Researcher: The target is a DUF4286 family protein from an Alphaproteobacteria bacterium, and the binder is a nanobody.

Target sequence: MYVKVVQFTSTSKMQKDMLGAYLQNIWFPQLIELGALSCRYVSLDGTKSMMINMFPDEAIGDSVKVGREEQRNELVQQHKFTVFKGYSEYFLEK

Starting nanobody: QVQLQESGGGLVQAGGSLRLSCAGSGRMDDITGDAWFRQAPGKEREFVSSIFIKFGLQVYRDSVKGRFTIARDNAANAVYLQMNSLKPEDTAVYYCAASDNRTNSDYWGQGTQVTVSS

In silico complex, binder last:
């Protein structure tokens, strides 16, 4: 499985809450429809958060786009983010 | 300074409608988006809907999608929340909020009570 982790730092607490709602209600459902296996949101301290998304492979993980580019760009201007990605090598599940 | 004032709350029967208004005043040039939040007694404040100013991205919490509509009148510095098909679980104090990207400041209104009777 291919994993993408995005860490966010929002410009304010309200912007963090708006980002979380956008991810939960728009981004994640559409990402699942486009081929993601799972989506998770983690609220961290202060204005920090992250999402953890899993895909069948890199081709799907790097090609999926949600919504229009200009709308995504407007949203992301309120948040700094760093992307980490790679294949999961070792894991256990219950 | 940005000041926000909600209006349009009240008591309504389940299945009814209300339209909330949020009037903004002061220095609005740097506001990037507006949002509605709500808080029921004993619960945490929760996101309801938002609208971003430049390209009009609208976001709704899942439980209100299809029933609530957010709109912004940029000339009037006002944001509206049209609430249709209201349910008792929509009962809360509704707050409008705005975010200023120049100062990284959040602005909140005083709130307006919405009560939906069964």

What is the site like?

Modeller: It is mostly helical. Target Met14, Met18, Ala21 and Tyr22 offer hydrophobic surface, alongside the polar Gln71, Glu74 and Gln78. Numbering is sequential along each chain, not an antibody scheme, and substitutions are always in the binder. Every structure and outcome here reflects a computed view of the interface, not a laboratory measurement.

Researcher: What does the first step, Phe55Ser + Ser99Val, do?

Modeller: Predicted affinity rises, making this the current lead. In CDR3, valine gives up a hydrogen bond to target Gln15 but adds a nonpolar contact with Met18. In CDR2, serine touches target Gln71, whereas phenylalanine engaged Glu70 and Glu74. Either substitution could be responsible.

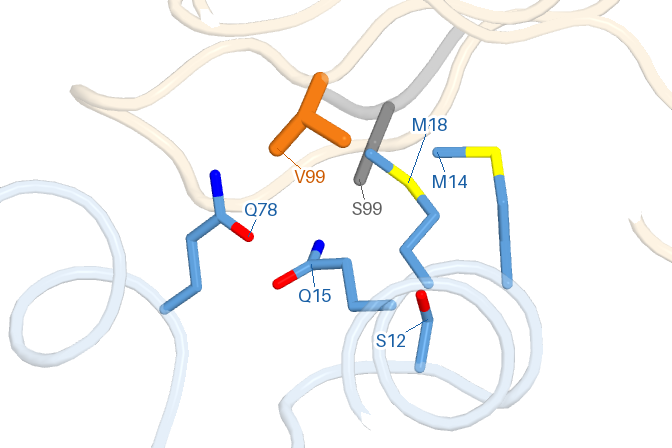
Ser99Val is shown with the old side chain gray, the new one orange, and target residues including Met14, Gln15 and Met18 blue. Here and below, any dashes link polar atoms that lie close in one sampled model; a bond that most other predictions lack is treated as absent in the text.

Researcher: And Phe52Gln + Val59Ile + Asn104Tyr?

Modeller: That comes out behind in the prediction. Ile59 in CDR2 adds target Asn25, and Tyr104 in CDR3 adds target Gln78. However, the CDR2 ring that lay against target Tyr22 and Glu74 becomes a glutamine that only grazes the surface, which may outweigh those additions.

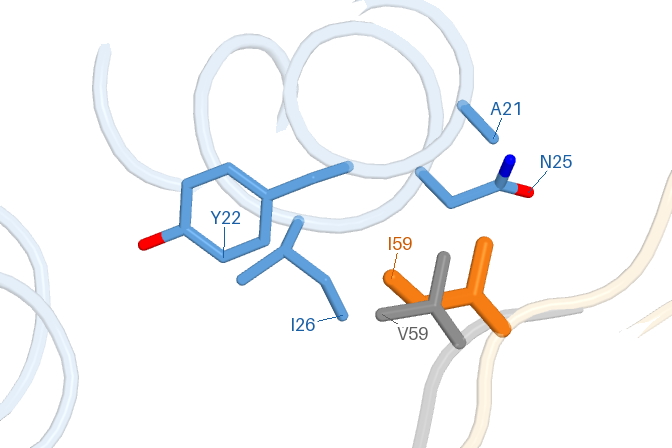
Val59Ile is shown beside target Ala21, Tyr22, Asn25 and Ile26.

Researcher: What about Phe52Pro + Asn104Ile?

Modeller: Predicted affinity falls sharply. Ile104 still meets target Thr11, but proline hardly reaches target Glu74, and binder Asp106 loses its hydrogen bond to target Gln15. Removing the aromatic ring and constraining the backbone could both hurt.

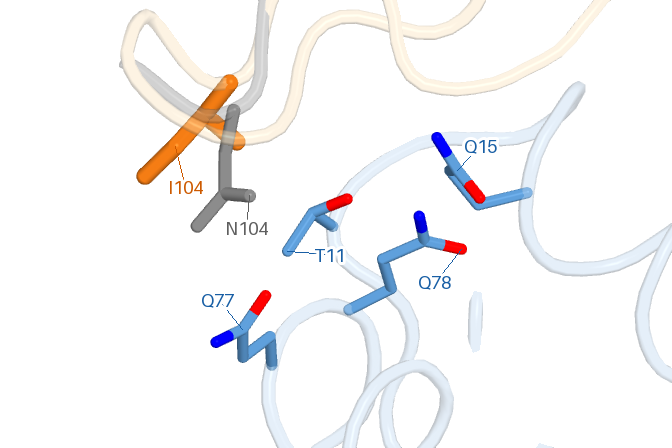
Asn104Ile appears with target Thr11, Gln15, Gln77 and Gln78.

Researcher: How does Leu57Ser + Asp106Gln fare?

Modeller: It lands far behind in the prediction. In CDR2, serine trades leucine's packing against target Tyr22, Ile26 and Gln71 for a hydrogen bond to Gln71. In CDR3, glutamine keeps the bond to target Ser12, but the negative charge and the bond to Gln15 are gone. The two effects cannot be separated.

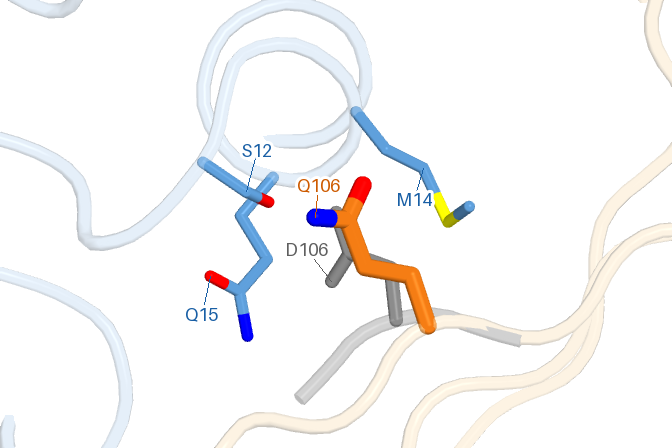
Asp106Gln is drawn with target Ser12, Met14 and Gln15.

Researcher: Phe52Tyr on its own?

Modeller: This comes out ahead in the prediction and becomes the current lead. The ring stays against target Glu74 and exchanges Tyr22 for Met18 and Leu75, while binder Ser55 gains a backbone hydrogen bond to target Glu74. Tyrosine may suit this mixed surface because it combines a broad ring with a polar tip.

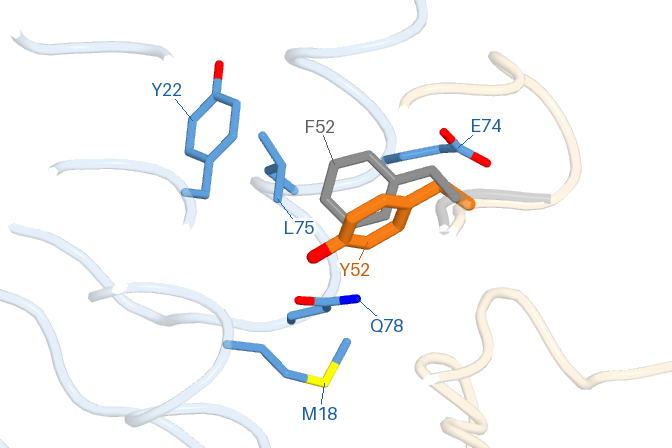
Phe52Tyr is shown among target Met18, Tyr22, Glu74 and Leu75.

Researcher: What happens with Ile53Asn + Lys54Gly + Val59Pro, all in CDR2?

Modeller: Predicted affinity falls. Positions 53 and 54 meet target Glu74 as before, proline exchanges target Ile26 for Asn25, and binder Tyr52 loses target Leu75. These modest shifts explain little, though glycine and proline might disturb the loop's shape.

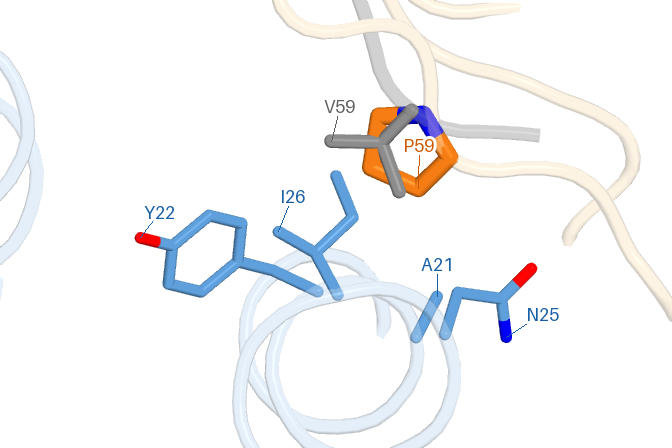
Val59Pro appears beside target Ala21, Tyr22, Asn25 and Ile26.

Researcher: And Tyr52Met?

Modeller: It comes out behind in the prediction. Methionine retains target Glu74 but loses Met18 and Leu75, suggesting that a flexible hydrophobic chain covers this surface less well than the ring.

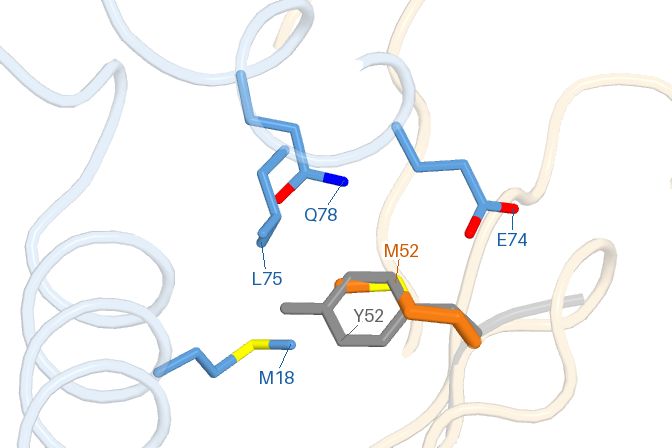
Tyr52Met is drawn with target Met18, Glu74, Leu75 and Gln78.

Researcher: What does Ser50Val do in CDR2?

Modeller: Predicted affinity falls steeply. Valine presses against target Met18, which serine only brushed, but binder Tyr52 loses that methionine and binder Asn104 loses target Thr11. The branched side chain may crowd the interface, so a new contact need not be a gain.

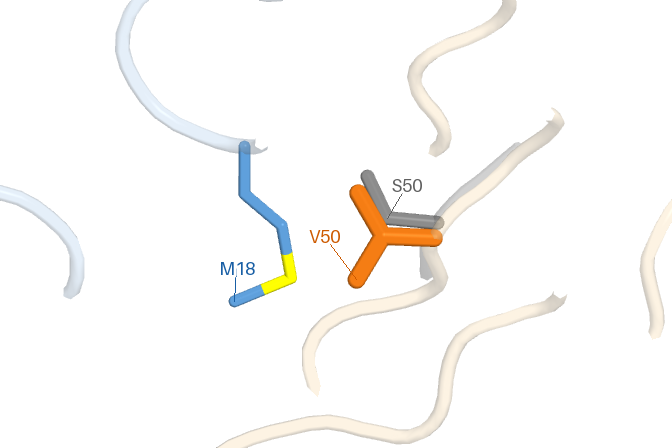
Ser50Val is shown next to target Met18.

Researcher: How about Thr32Ile + Tyr52Leu?

Modeller: The prediction puts it behind the current lead. Isoleucine in CDR1 makes fuller contact with target Gln78, while leucine keeps target Glu74 and Leu75 but misses Met18. Losing the ring is a plausible cause, as with methionine, although this step does not isolate it.

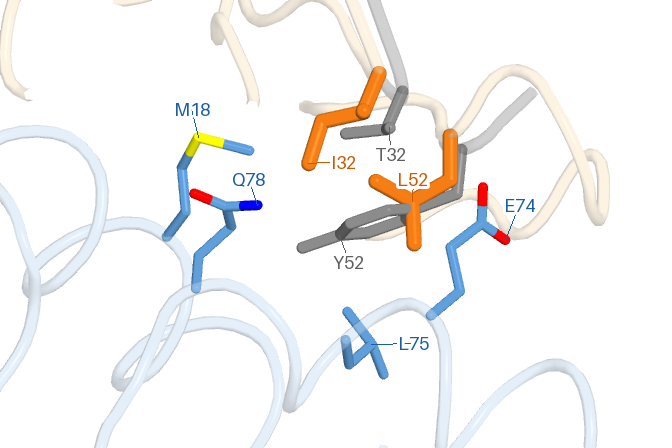
Thr32Ile + Tyr52Leu appears with target Met18, Glu74, Leu75 and Gln78.

Researcher: Asn104Phe alone?

Modeller: Predicted affinity is about level, so the substitution is not kept. Phenylalanine retains target Thr11 and adds Gln78, but a hydrophobic ring seems to gain little from these polar neighbours.

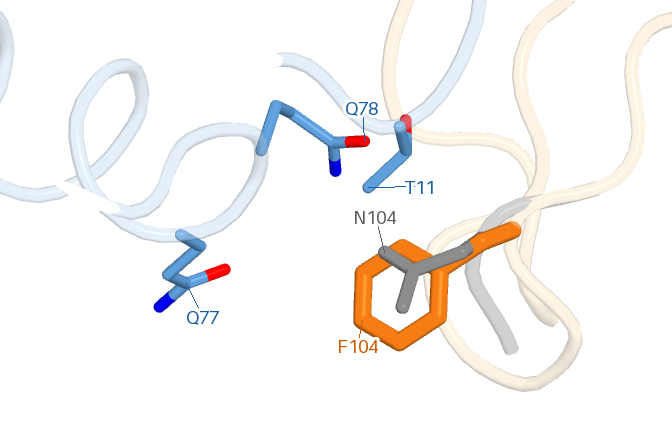
Asn104Phe is drawn beside target Thr11, Gln77 and Gln78.

Researcher: What of Tyr52Gly + Ile53Leu + Val99Leu?

Modeller: That comes out far behind in the prediction. Glycine removes the ring's packing against target Met18, Glu74 and Leu75, the likeliest cost. Leu53 only skims target Glu74, as isoleucine did, and Leu99 keeps target Gln15 while losing Met14 and Met18.

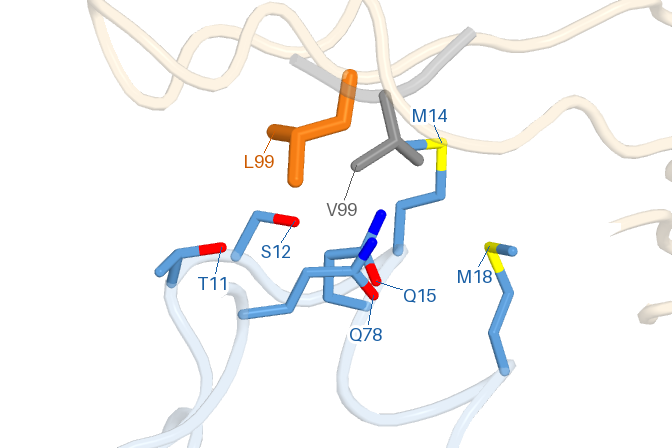
Val99Leu is shown with target residues including Met14, Gln15 and Met18.

Researcher: And Tyr52His + Val99Leu + Asn101Thr?

Modeller: There is a large fall in predicted affinity. Histidine hydrogen-bonds to target Glu74, and Thr101 in CDR3 rests against target Gln78. Yet neither His52 nor Leu99 holds target Met18, and binder Lys54 and Ser55 lose their backbone hydrogen bonds to target Glu74. The smaller ring may seat CDR2 less well.

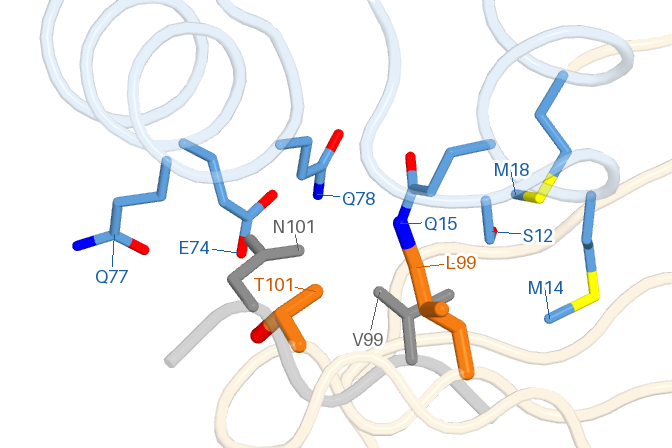
Val99Leu + Asn101Thr appears with target residues including Met14, Gln15, Met18 and Gln78.

Researcher: Where does Thr32His + Ser50Lys end up?

Modeller: Behind, in the prediction. His32 finds no stable contact. Lysine lies against target Met18, while binder Ala35 and Tyr52 both lose it. As with valine, a larger residue at position 50 appears to displace its neighbours.

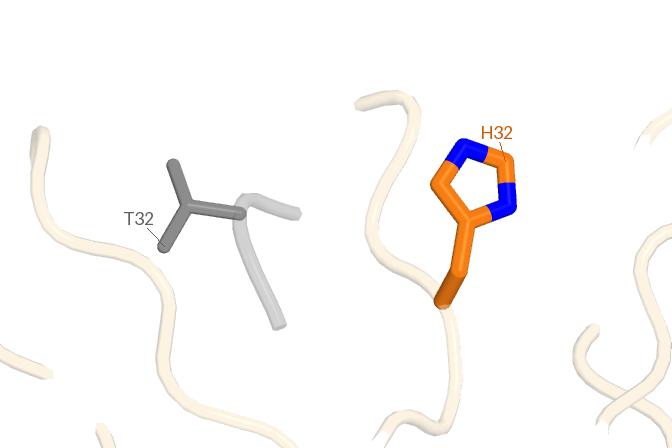
Thr32His is shown with the old binder laid onto the new pose and no target residue near enough to draw.

Researcher: What about Ser55Pro + Ala98Val + Asp106Thr?

Modeller: It comes out far behind, and the prediction cannot place the binder reliably, so the new contacts are unknown. In the current lead, Ser55 hydrogen-bonds to target Arg68 and Glu74, Asp106 bonds to target Ser12 and Gln15, and Ala98 in CDR3 just brushes target Met14. Disrupting those bonds is one possible explanation.

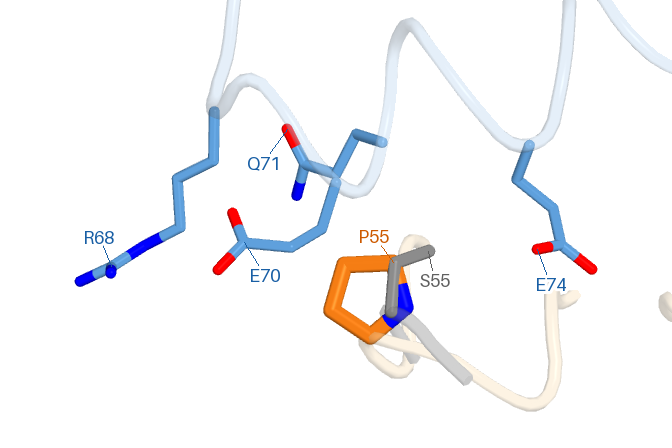
Ser55Pro is drawn with target Arg68, Glu70, Gln71 and Glu74.

Researcher: And Val99Leu + Asn101Tyr?

Modeller: Predicted affinity is essentially unchanged, and the current lead stays. Leucine loses target Met18, while tyrosine settles against target Gln78. Unless these effects cancel, Val99Leu was probably not the main problem in the earlier steps containing it.

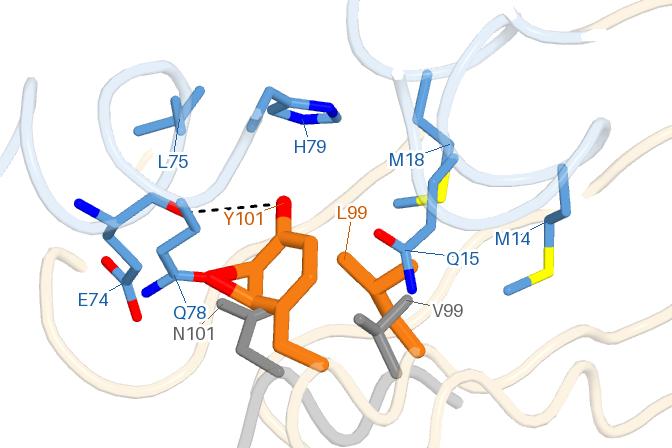
Val99Leu + Asn101Tyr is shown with target residues including Met14, Gln15, Met18 and Gln78.

Researcher: How does Gly33Pro + Ile53Leu + Gln58Leu do?

Modeller: It comes out ahead in the prediction, and all three carry forward. Proline in CDR1 meets target Met18, where glycine had no lasting contact, although binder Tyr52 lets go of that methionine. Leu53 makes a backbone hydrogen bond to target Glu74, and binder Thr32 gains bonds to target Glu74 and Gln78. Position 58 in CDR2 still only grazes target Ile26. Proline may steady its loop, but the credit cannot be assigned.

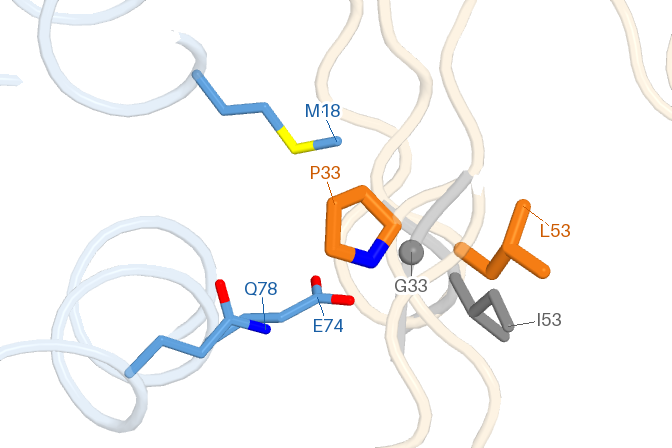
Gly33Pro + Ile53Leu appears beside target Met18, Glu74 and Gln78.

Researcher: What does Tyr52Arg do?

Modeller: Predicted affinity falls a long way. Despite the opposite charges, arginine merely rests against target Glu74, and it loses Leu75. Binder Val99 gains contact with target Met14, but binder Thr32 loses its new hydrogen bonds. Charge seems no replacement for the ring's shape.

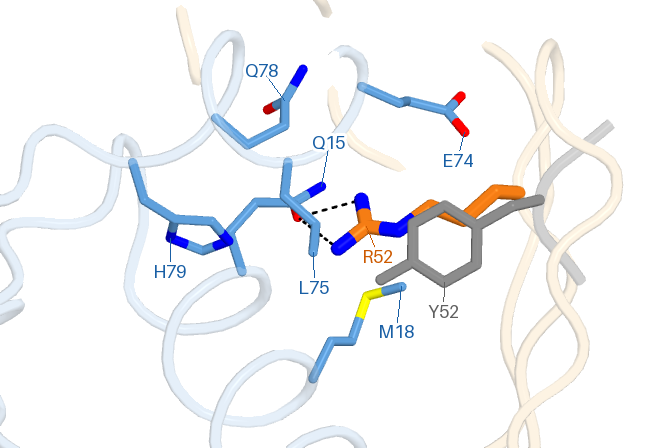
Tyr52Arg is drawn with target residues including Met18, Glu74, Leu75 and Gln78.

Researcher: And Tyr52Gly by itself?

Modeller: It too is far behind in the prediction. Glycine loses target Leu75 and scarcely reaches Glu74, and binder Thr32 again loses its bonds. This isolates the cost of removing the tyrosine side chain.

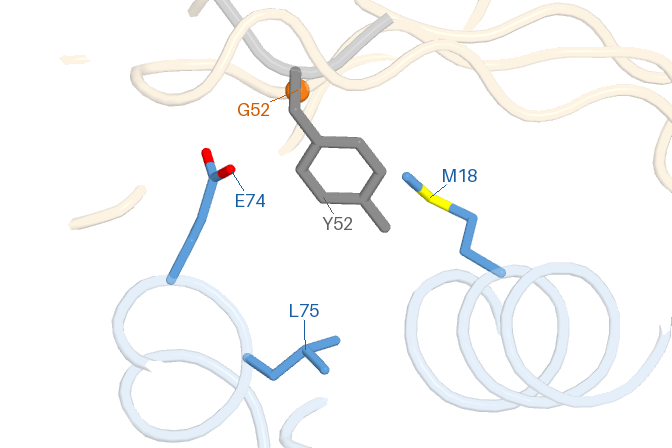
Tyr52Gly is shown beside target Met18, Glu74 and Leu75.

Researcher: How about Asp34Tyr + Leu57Asn?

Modeller: Predicted affinity rises, and this becomes the current lead. Leucine lay against target Tyr22 and Gln71, whereas asparagine hydrogen-bonds to both and to Glu74, and also touches Ile26. Its amide can donate and accept hydrogen bonds, which plausibly suits these partners. Binder Tyr52 regains target Tyr22 and binder Asn104 bonds to the backbone of target Gln77, though binder Thr32 loses its bonds. Position 34 in CDR1 has no stable target contact before or after, but could contribute indirectly.

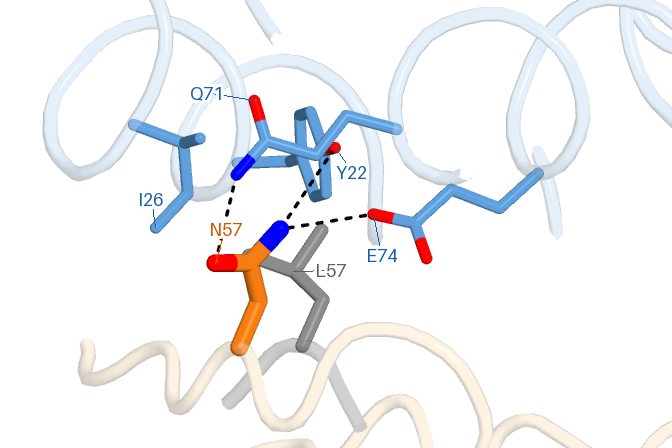
Leu57Asn appears among target Tyr22, Ile26, Gln71 and Glu74.

Researcher: Which design is best overall?

Modeller: The one carrying Gly33Pro + Asp34Tyr + Phe52Tyr + Ile53Leu + Phe55Ser + Leu57Asn + Gln58Leu + Ser99Val. It comes out far ahead of the start in the prediction, with a confidently modelled interface.

Final nanobody: QVQLQESGGGLVQAGGSLRLSCAGSGRMDDITPYAWFRQAPGKEREFVSSIYLKSGNLVYRDSVKGRFTIARDNAANAVYLQMNSLKPEDTAVYYCAAVDNRTNSDYWGQGTQVTVSS

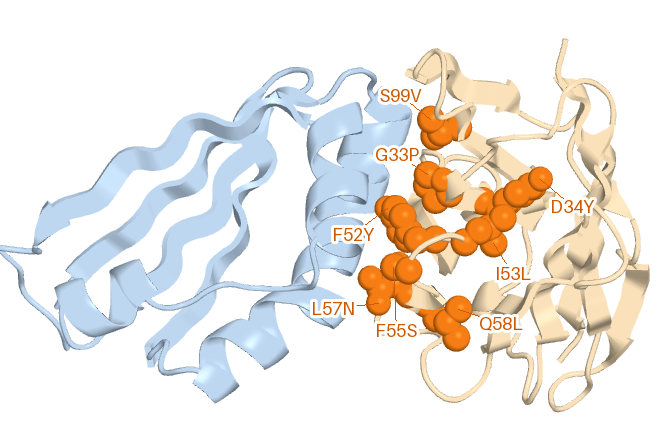
The whole final complex is shown with the target pale blue, the binder pale orange, and side chains that differ from the start as orange spheres.

Researcher: So what does this target want from a binder?

Modeller: The predictions favor nonpolar cover over target Met14, Met18 and Ala21, supplied by binder Pro33, Ala35 and Val59 together with framework Phe37, Phe47 and Trp108. The clearest preference is for a large aromatic ring at binder position 52, against target Glu74, with tyrosine the best of those tried.

Around that core, they favor short hydrogen-bonding side chains: Ser55 facing target Glu74, Asn57 facing target Tyr22, Gln71 and Glu74, and Asp106 facing target Ser12 and Gln15. These preferences, like those for Pro33 and Val99, are less certain because they come from combined substitutions.

Adding aromatic bulk at binder positions 101 or 104 shows no clear predicted benefit. The predictions argue against enlarging Ser50 or replacing Tyr52 with something small, flexible or charged, and every step that puts proline into CDR2 comes out behind, though always alongside other substitutions.